User: A helix-borne methionine stands out at this site on a bacterial LLM class flavin-dependent oxidoreductase. How does a 94-residue minibinder meet it?

The target is: MSRLGSVPLSVLDLAIVGSGSTDAEAVNRSVALAQHVERLGYRRFWTAEHHNIASVASSVPDLLALRVADATSTIRVGAGGVMLPNHSPLQVAERYLTLEAFHPGRIDLGLGRAPGTDLRTAHAVRRSDALDFGSQIDELTGFLDGTLPSGHRYEGVRALPQGPSRPTLWILGSSMASASLAAARGERYVFAAHLAPQSVGVAVRHYRERFRPSPDLKRPYAIASAAVIAAEDDAQADRLAGSSALGFVHTMTGRLHRVPSPEEVDAYRWTEQERAVGQSYLQGQIIGGPKTVETGLTDLIEATGADELMITATVHSAADHRRSFEIVAEVVADAKASRR

The starting binder is: NRSRRRAEALEDEFETMSKKFEKKKKAVKDDDDDDDDNDDLLKEAMKFADKILKAIRSNDDDNGEDLLLLLFKLRYPIGEFKRAIRRRRRRRRR

Modelled complex:
């Protein structure tokens, strides 16, 4: 309760594709959302990397980040995250140095190791797990800094453009291993706790307790992510959340569908197993009106000691999606006013 | 530890499930499948997805990312199986 008004808010957007919309409309919806949440005072807007998921148009967060950064003025922009094993570390460095050159001081580079897709699609993107994640980060960092250690197999290879500033690096994960890695490296950490709020507390506290200062970061800094579906009251939020539950069920059953509308959810004949999966999926989310949102976010901050909250939401309509982020911002603003 | 044993058991169950899907996919390709058996396999896979989700939520240690990966891996055998059924239906309508 006491800290909610003092913690910055950020957005993780998936460029969701709702039924009745095109893929192009979904990526443009992301850009419009970024402009809207900038006006609401959100600190950063990140897009995720997924592949071959019909309800998610965010497959190239680097390009989306450029478009969003161009369409905004002050909000930080980046990836939450680049799935580094899917990419060449040199090319990732080149893309993010280019973003930084255009938008100095505004670019975040979040790094994850998940494939973001099925195995056949991971093969199609030429994913490689030959190097461990830490070694891939070392290589990327060397390219970003313009220095690789003597004897490195790519010594003398330079990422361009180089400049006086560089993107802010973040390690994303949902495990003790990712927390340990970020702590040992003295890096900024993001826990992707969309499914399990109680598990996030252990990992974030471990990161904070084991943190070793680095030249770039002297104290730990952790973002806790949360899936939040906010509406005017709990009943309305529950109805909107049906789209998230059924969308997840469709994704898991290989059904190539966009995020269903609330009306499509009302008409859907759930099997017992589908209902169980949908409910299990929603139990990891904060779903409700302003009071439920306030309680859920306060509990998350207290469980984690997080320095910042990152909000994601799967909501069918653009208007309801924007309203959910508005309600979250209002809840935090009210908490801040009460601290005065 | 309990979480590691649970994760290993779920990985073993995934391998068993994948083998079941490969067998049934072959039967579908050979027009040697049964709709009730196909439905039962899909129900079993959904029960397994729920089991993984519950394990993720109760996870006390390092297995969350691995369990999430396992959940998304399950998508592949289900999708391939459903594609095979669609191709069989087109063959039968000719």
């Amino acid at each position: 309760m006491s800290r909610l008004g003092s913690v910055p808010l950020s957005v993780l957007d998936l460029a969701i594709v709702g039924s009745g919309s095109t893929d192009a409309e979904a990526v443009n919806r992301s850009v419009a959302l970024a402009q809207h949440v900038e006006r609401l005072g959100y600190r950063r807007f990140w897009t995720a990397e997924h592949h071959n998921i019909a309800s998610v148009a965010s497959s190239v967060p680097d390009l989306l980040a450029l478009r969003v950064a161009d369409a905004t003025s002050t909000i930080r922009v980046g990836a939450g995250g680049v799935m580094l094993p899917n990419h060449s570390p040199l090319q990732v460095a080149e893309r993010y140095l280019t973003l930084e050159a255009f938008h100095p001081g505004r670019i975040d580079l979040g790094l994850g190791r998940a494939p973001g897709t099925d195995l056949r699609t991971a093969h199609a993107v030429r994913r490689s797990d030959a190097l461990d994640f830490g070694s891939q980060i070392d290589e990327l960092t060397g390219f970003l800094d313009g220095t690789l250690p003597s004897g490195h197999r790519y010594e003398g290879v330079r990422a361009l453009p180089q400049g006086p500033s560089r993107p802010t690096l973040w390690i994303l994960g949902s495990s003790m291993a990712s927390a340990s890695l970020a702590a040992a490296r003295g890096e900024r950490y993001v826990f992707a706790a969309h499914l399990a709020p109680q598990s996030v507390g252990v990992a974030v506290r471990h990161y904070r307790e084991r943190f070793r200062p680095s030249p770039d970061l002297k104290r730990p800094y952790a973002i806790a992510s949360a899936a939040v579906i906010a509406a005017e009251d709990d009943a309305q939020a529950d109805r909107l959340a049906g789209s998230s539950a059924l969308g997840f069920v469709h994704t898991m059953t290989g059904r190539l569908h966009r995020v269903p509308s609330p009306e499509e959810v009302d008409a859907y004949r759930w099997t017992e197993q589908e209902r169980a999966v949908g409910q299990s999926y929603l139990q990891g989310q904060i779903i409700g009106g302003p009071k439920t949102v306030e309680t859920g976010l306060t509990d998350l901050i207290e469980a984690t000691g997080a320095d910042e909250l990152m909000i994601t939401a799967t909501v069918h309509s653009a208007a309801d999606h924007r309203r959910s982020f508005e309600i979250v911002a209002e809840v935090v603003a009210d908490a801040k006013a009460s601290r005065r | 530890n309990r979480s590691r044993r649970r994760a290993e058991a779920l990985e073993d169950e995934f391998e068993t499930m994948s083998k079941k899907f490969e067998k049934k996919k072959k039967a579908v390709k050979d027009d040697d499948d049964d709709d009730d058996d196909n439905d039962d396999l899909l129900k079993e896979a959904m029960k397994f997805a729920d089991k993984i989700l519950k394990a993720i939520r109760s996870n006390d240690d390092d297995n969350g990312e691995d369990l999430l990966l396992l959940l998304f891996k399950l998508r592949y055998p289900i999708g391939e199986f459903k594609r095979a059924i669609r191709r069989r239906r087109r063959r039968r309508r000719r």

Reply: That methionine, the target's Met252, lies against Leu71 and Leu74 of the binder's third helix, while the second helix runs along the target from Gln273 to Gln283. All structures and changes in binding here are computed predictions, with no measurement to confirm them.

User: With this as the parent sequence, what comes of threonine in place of Lys47 and valine in place of Ala49?

Reply: Predicted affinity is much higher, and both replacements carry forward. In the second helix, Val49 rests against the target's Met252 and Val277, which alanine hardly reaches, while Thr47 largely gives up lysine's contact with target Gln273. Better filling of a nonpolar gap is a plausible cause, though the step isolates neither replacement.

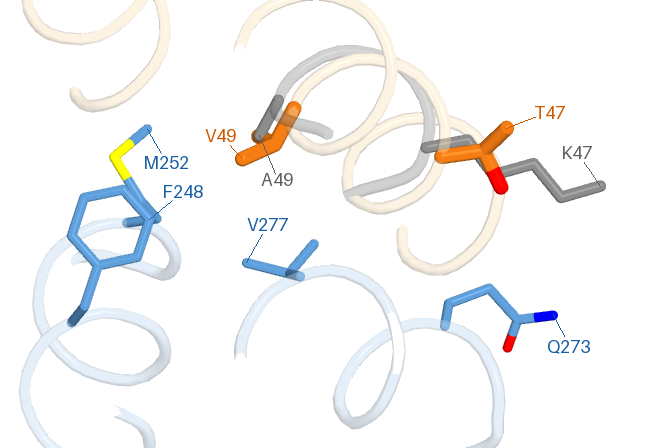
Valine in place of Ala49 and threonine in place of Lys47, with old side chains gray, new ones orange, and target Phe248, Met252, Gln273 and Val277 blue. These views use one predicted model apiece and draw its polar contacts as dashes; some don't hold up in repeat predictions, and the text doesn't count them.

User: What about histidine in place of Val49?

Reply: It comes out far behind in the prediction, so valine stays. No reliable bound arrangement emerges. Presumably the larger, more polar ring fits poorly where valine meets the target's Met252 and Val277.

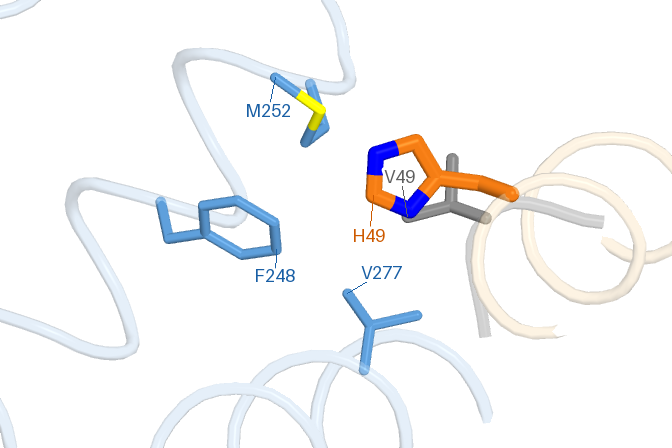
Histidine in place of Val49, with target Phe248, Met252 and Val277.

User: And asparagine in place of Asp34, with leucine in place of Met46?

Reply: Predicted affinity is about the same, and neither is kept. Binder position 34, in a loop, has no lasting target contact either way. In the second helix, Leu46 loses methionine's contact with target Thr253 but still reaches Gln273 and Val277, which may suffice.

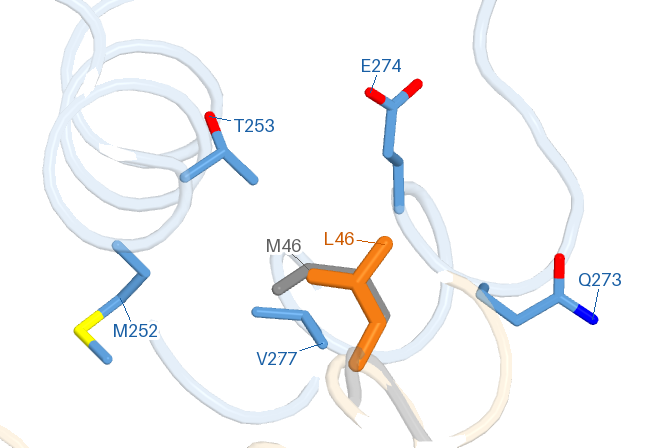
Leucine in place of Met46, with target Thr253, Gln273 and Val277.

User: How do arginine in place of Lys43, proline in place of Ser58 and histidine in place of Leu68 fare?

Reply: Together they are predicted to impair binding and are dropped. Arg43 keeps the contact with target Gln273, and position 58 still only grazes target Gln198. His68, in the third helix, adds a hydrogen bond to the backbone of target Leu195, while binder Arg75 loses one to the backbone of target Thr251. Proline may strain the second helix's end, but the blame cannot be assigned.

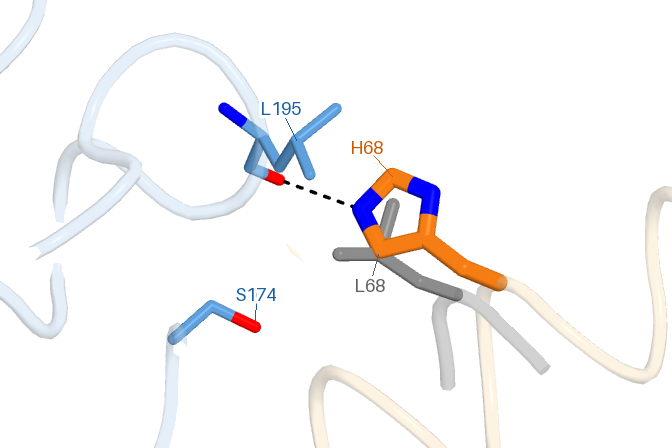
Histidine in place of Leu68, with target Ser174 and Leu195.

User: What does glutamine in place of Lys82 do?

Reply: It is predicted to boost binding and joins the parent sequence. The third-helix lysine lies on target Thr253, close to the similarly positive Arg255. Glutamine instead hydrogen bonds to the Thr253 backbone and touches Gly254. Removing repulsion while gaining a polar partner probably explains the result.

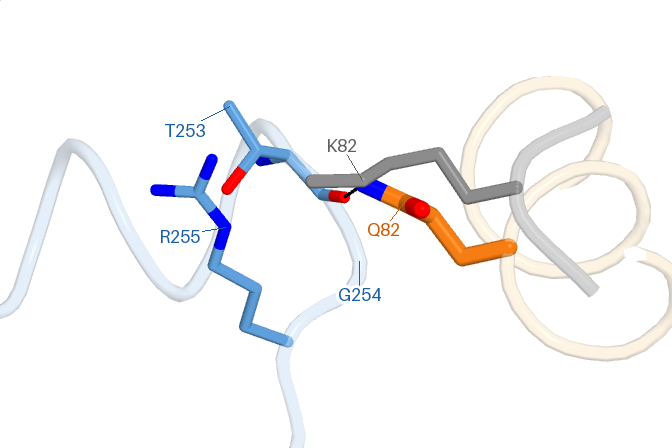
Glutamine in place of Lys82, with target Thr253, Gly254 and Arg255.

User: And alanine in place of Ile78?

Reply: Predicted affinity is much lower, so isoleucine remains. Both side chains touch target Thr253 from the third helix, so the contacts alone don't explain the drop. A lone methyl group likely buries much less surface than isoleucine does.

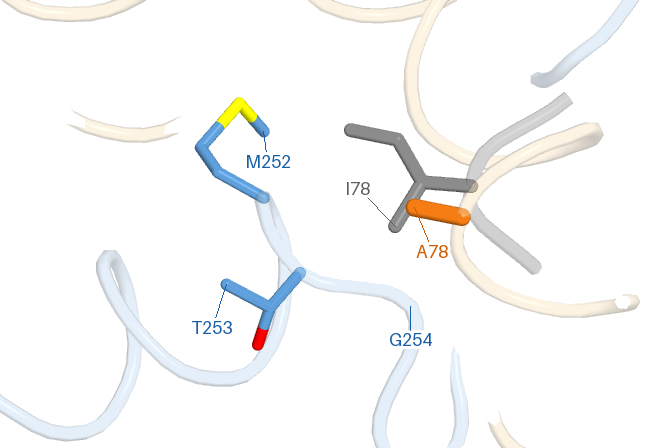
Alanine in place of Ile78, with target Met252, Thr253 and Gly254.

User: What if glutamate in place of Leu42 accompanies alanine in place of Ile78?

Reply: The pair comes out far behind in the prediction and is set aside. Leu42, in the second helix, has no stable target contact, whereas glutamate forms a salt bridge with target Arg255. Ala78 still touches target Thr253, but binder Gln82 loses its hydrogen bond there. The new charge pair evidently does not rescue the alanine variant.

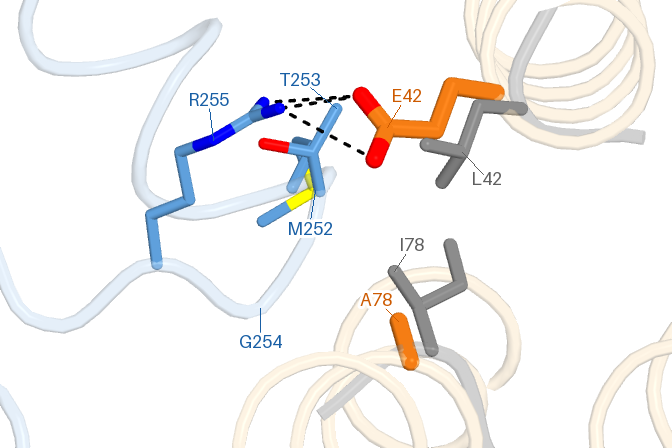
Alanine in place of Ile78 and glutamate in place of Leu42, with target Thr253 and Arg255.

User: How about leucine in place of Met46 with glutamine in place of Tyr76?

Reply: Predicted binding is essentially unchanged, and the parent sequence stands. Leu46 trades target Met252 for Glu274. In the third helix, Gln76 lies against target Arg120 as tyrosine does and adds a hydrogen bond to its backbone, without apparent net benefit.

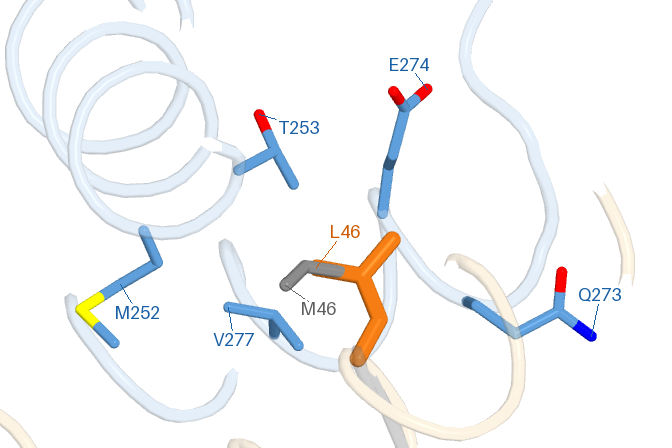
Leucine in place of Met46, with target Met252 and Glu274.

User: What follows from arginine in place of Glu65 and glycine in place of Arg75?

Reply: This step is predicted to diminish binding greatly and is rejected. The binder has no dependable placement, so only the old third-helix contacts offer clues. Glu65 hydrogen bonds to target Ser175 and the Ser174 backbone, while Arg75 lies across target Ile53, Thr251 and Met252. Reversing a charge could spoil the polar site, and glycine could both remove packing and loosen the helix.

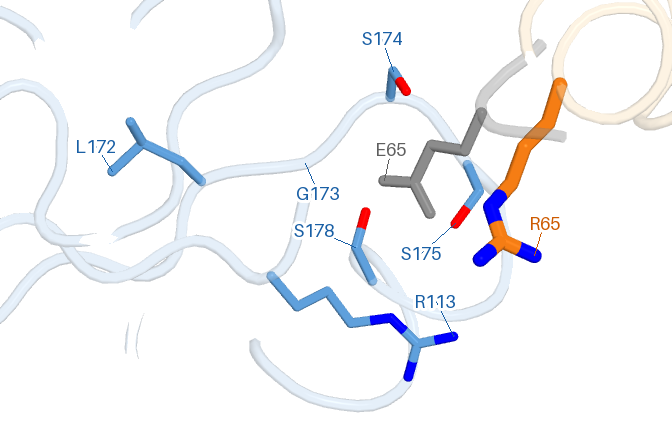
Arginine in place of Glu65, with target Arg113, Ser174 and Ser175.

User: And leucine in place of Met46 by itself?

Reply: It comes out about level in the prediction, and methionine stays. Leucine again swaps target Met252 for Glu274 while keeping Thr253, Gln273 and Val277. Either of these similarly sized nonpolar side chains seems to serve.

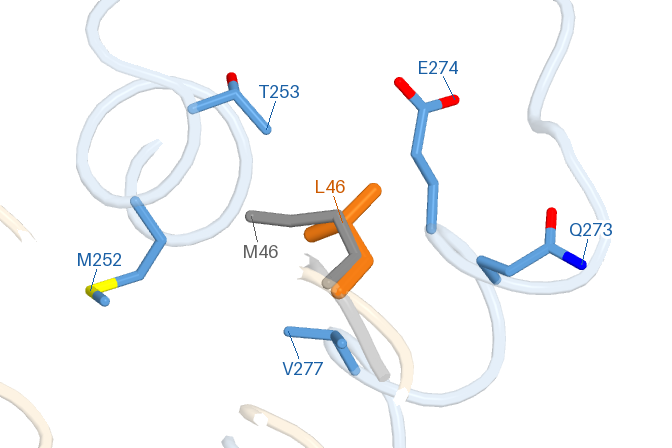
Leucine in place of Met46, with target Met252, Thr253, Gln273, Glu274 and Val277.

User: What about glutamate in place of Ser58, aspartate in place of Asn59 and asparagine in place of Leu68?

Reply: Predicted affinity is higher, and all three enter the parent sequence. Asn68 keeps leucine's contact with target Leu195 and adds a hydrogen bond to its backbone. Glu58 and the loop residue Asp59 stay on the fringe near target Gln198, while binder Arg57 and Asp62 gain hydrogen bonds to target Gln198 and Met176, respectively. His68 also bonds to Leu195 in a losing combination, so that bond alone cannot be credited.

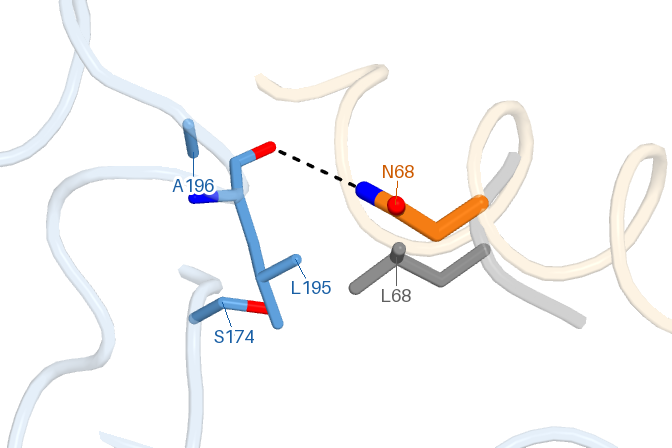
Asparagine in place of Leu68, with target Ser174, Leu195 and Ala196.

User: How does glutamate in place of Leu42 do alone?

Reply: It is predicted to impair binding, so leucine is retained. Leucine just brushes target Thr253, and glutamate again pairs with target Arg255. That salt bridge may not repay the cost of drawing charges out of water, or leucine may support the binder's own fold.

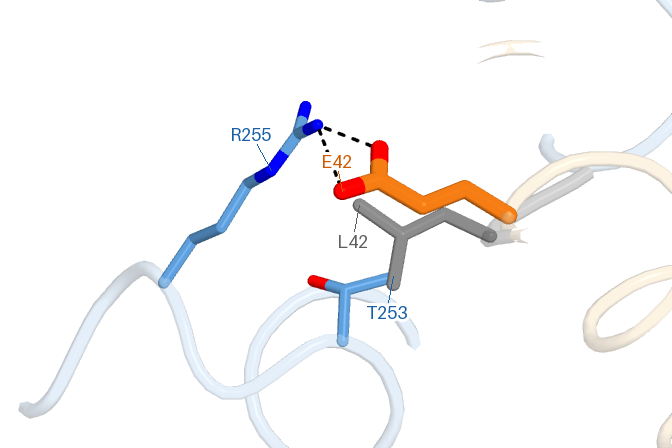
Glutamate in place of Leu42, with target Thr253 and Arg255.

User: And leucine in place of Met46 with alanine in place of Arg75?

Reply: They come out behind in the prediction and are not adopted. Ala75 keeps target Met252 but cannot reach Ile53 or Thr251, and Leu46 loses Met252. Since leucine alone is neutral in an earlier parent sequence, shortening the arginine is the likelier cause.

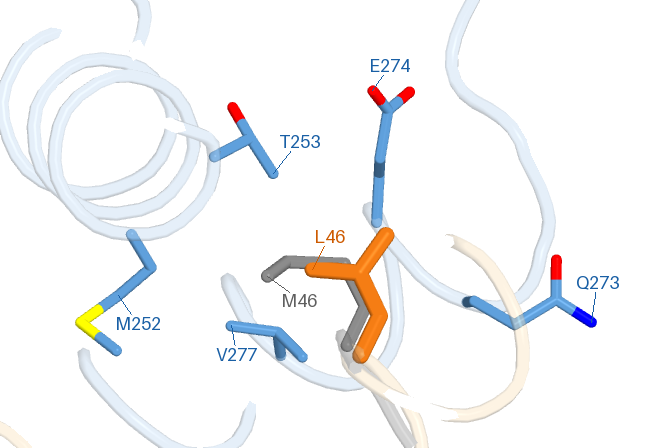
Leucine in place of Met46, with target Met252, Thr253 and Val277.

User: What happens with alanine in place of both Arg75 and Ile78?

Reply: Predicted affinity is lower, leaving the parent sequence as it is. Ala75 loses target Ile53 and only skims Thr251 and Met252, while Ala78 still meets Thr253. Binder Leu74 also slips off Met252, suggesting that the longer side chains help seat the third helix.

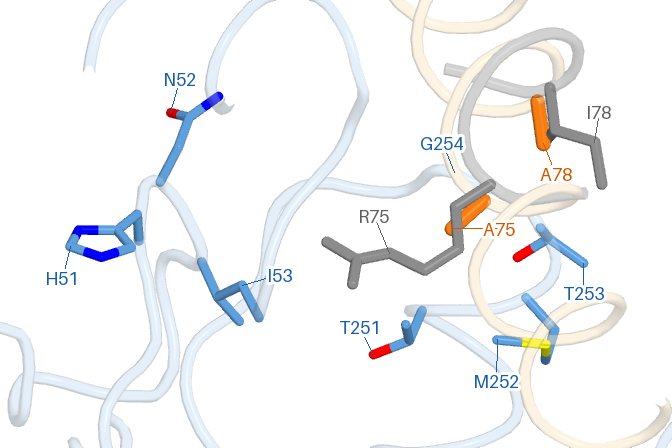
Alanine in place of Arg75 and Ile78, with target Ile53, Thr251, Met252 and Thr253.

User: How about aspartate in place of Thr47, valine in place of Asp50 and glutamine in place of Ile56?

Reply: These second-helix replacements are predicted to diminish binding sharply, and none is kept. Val50 touches target Ala276 and Val277 but cannot make aspartate's hydrogen bond to Ser280. Binder positions 47 and 56 remain marginal, and Asn68 loses its hold on target Leu195. The missing polar contacts may matter, though no single replacement is isolated.

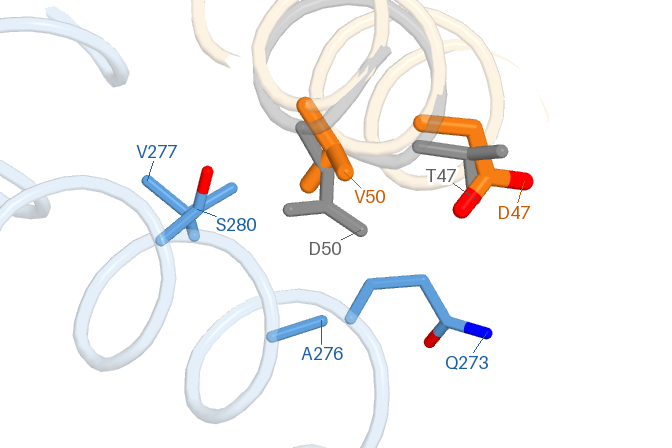
Valine in place of Asp50 and aspartate in place of Thr47, with target Gln273, Ala276, Val277 and Ser280.

User: And threonine in place of Asp60?

Reply: Predicted affinity hardly moves, and aspartate stays. Either residue in this binder loop makes only glancing contact with target Gln198, which probably leaves little to gain or lose.

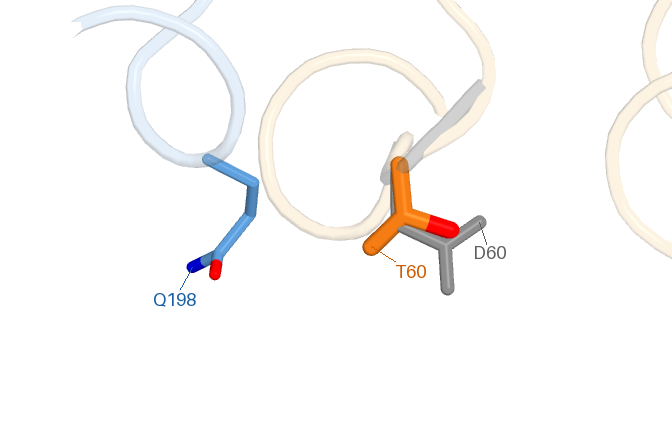
Threonine in place of Asp60, with target Gln198.

User: What do serine in place of Lys54 and glutamate in place of Asp59 give?

Reply: The pair comes out behind in the prediction and is discarded. Before and after, binder position 54 in the second helix scarcely meets target Ser280, and loop position 59 skirts target Gln198 and Ser199. Binder Arg57 even gains a hydrogen bond to Ser280, so the contacts don't explain this result.

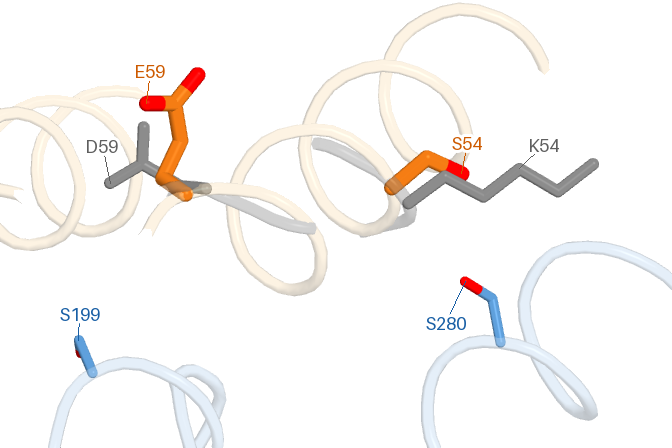
Glutamate in place of Asp59 and serine in place of Lys54, with target Ser199 and Ser280.

User: Which design is best overall?

Reply: It is the one carrying Thr47, Val49, Glu58, Asp59, Asn68 and Gln82. Its predicted affinity is much higher than the starting binder's, and its interface is modelled with confidence.

Its sequence is: NRSRRRAEALEDEFETMSKKFEKKKKAVKDDDDDDDDNDDLLKEAMTFVDKILKAIREDDDDNGEDLNLLLFKLRYPIGEFQRAIRRRRRRRRR

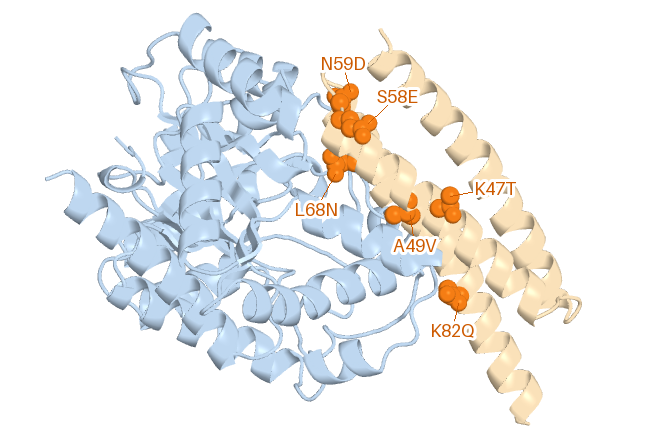
The final complex, with the target pale blue, the binder pale orange and side chains that differ from the start as orange spheres.

User: What does this target want from a binder?

Reply: The predictions favor nonpolar packing around the target's Phe248, Met252, Thr253 and Val277. The binder supplies it with a compact valine at 49, methionine or leucine at 46 and a bulky isoleucine at 78, alongside leucines at 53, 71 and 74 that are never varied. A long arginine at 75 extends the contact to target Ile53.

Around that core, they favor neutral glutamine at binder position 82, beside target Arg255. The preferred design also has Asp50 at target Ser280, Glu65 at target Ser175 and Asn68 at the backbone of target Leu195, although these polar positions are only varied in combinations.

The predictions disfavor histidine at binder position 49, alanine at 78, lysine at 82 and glutamate at 42 despite its salt bridge. Less directly, they argue against shortening Arg75, reversing the charge of Glu65 or making Asp50 nonpolar.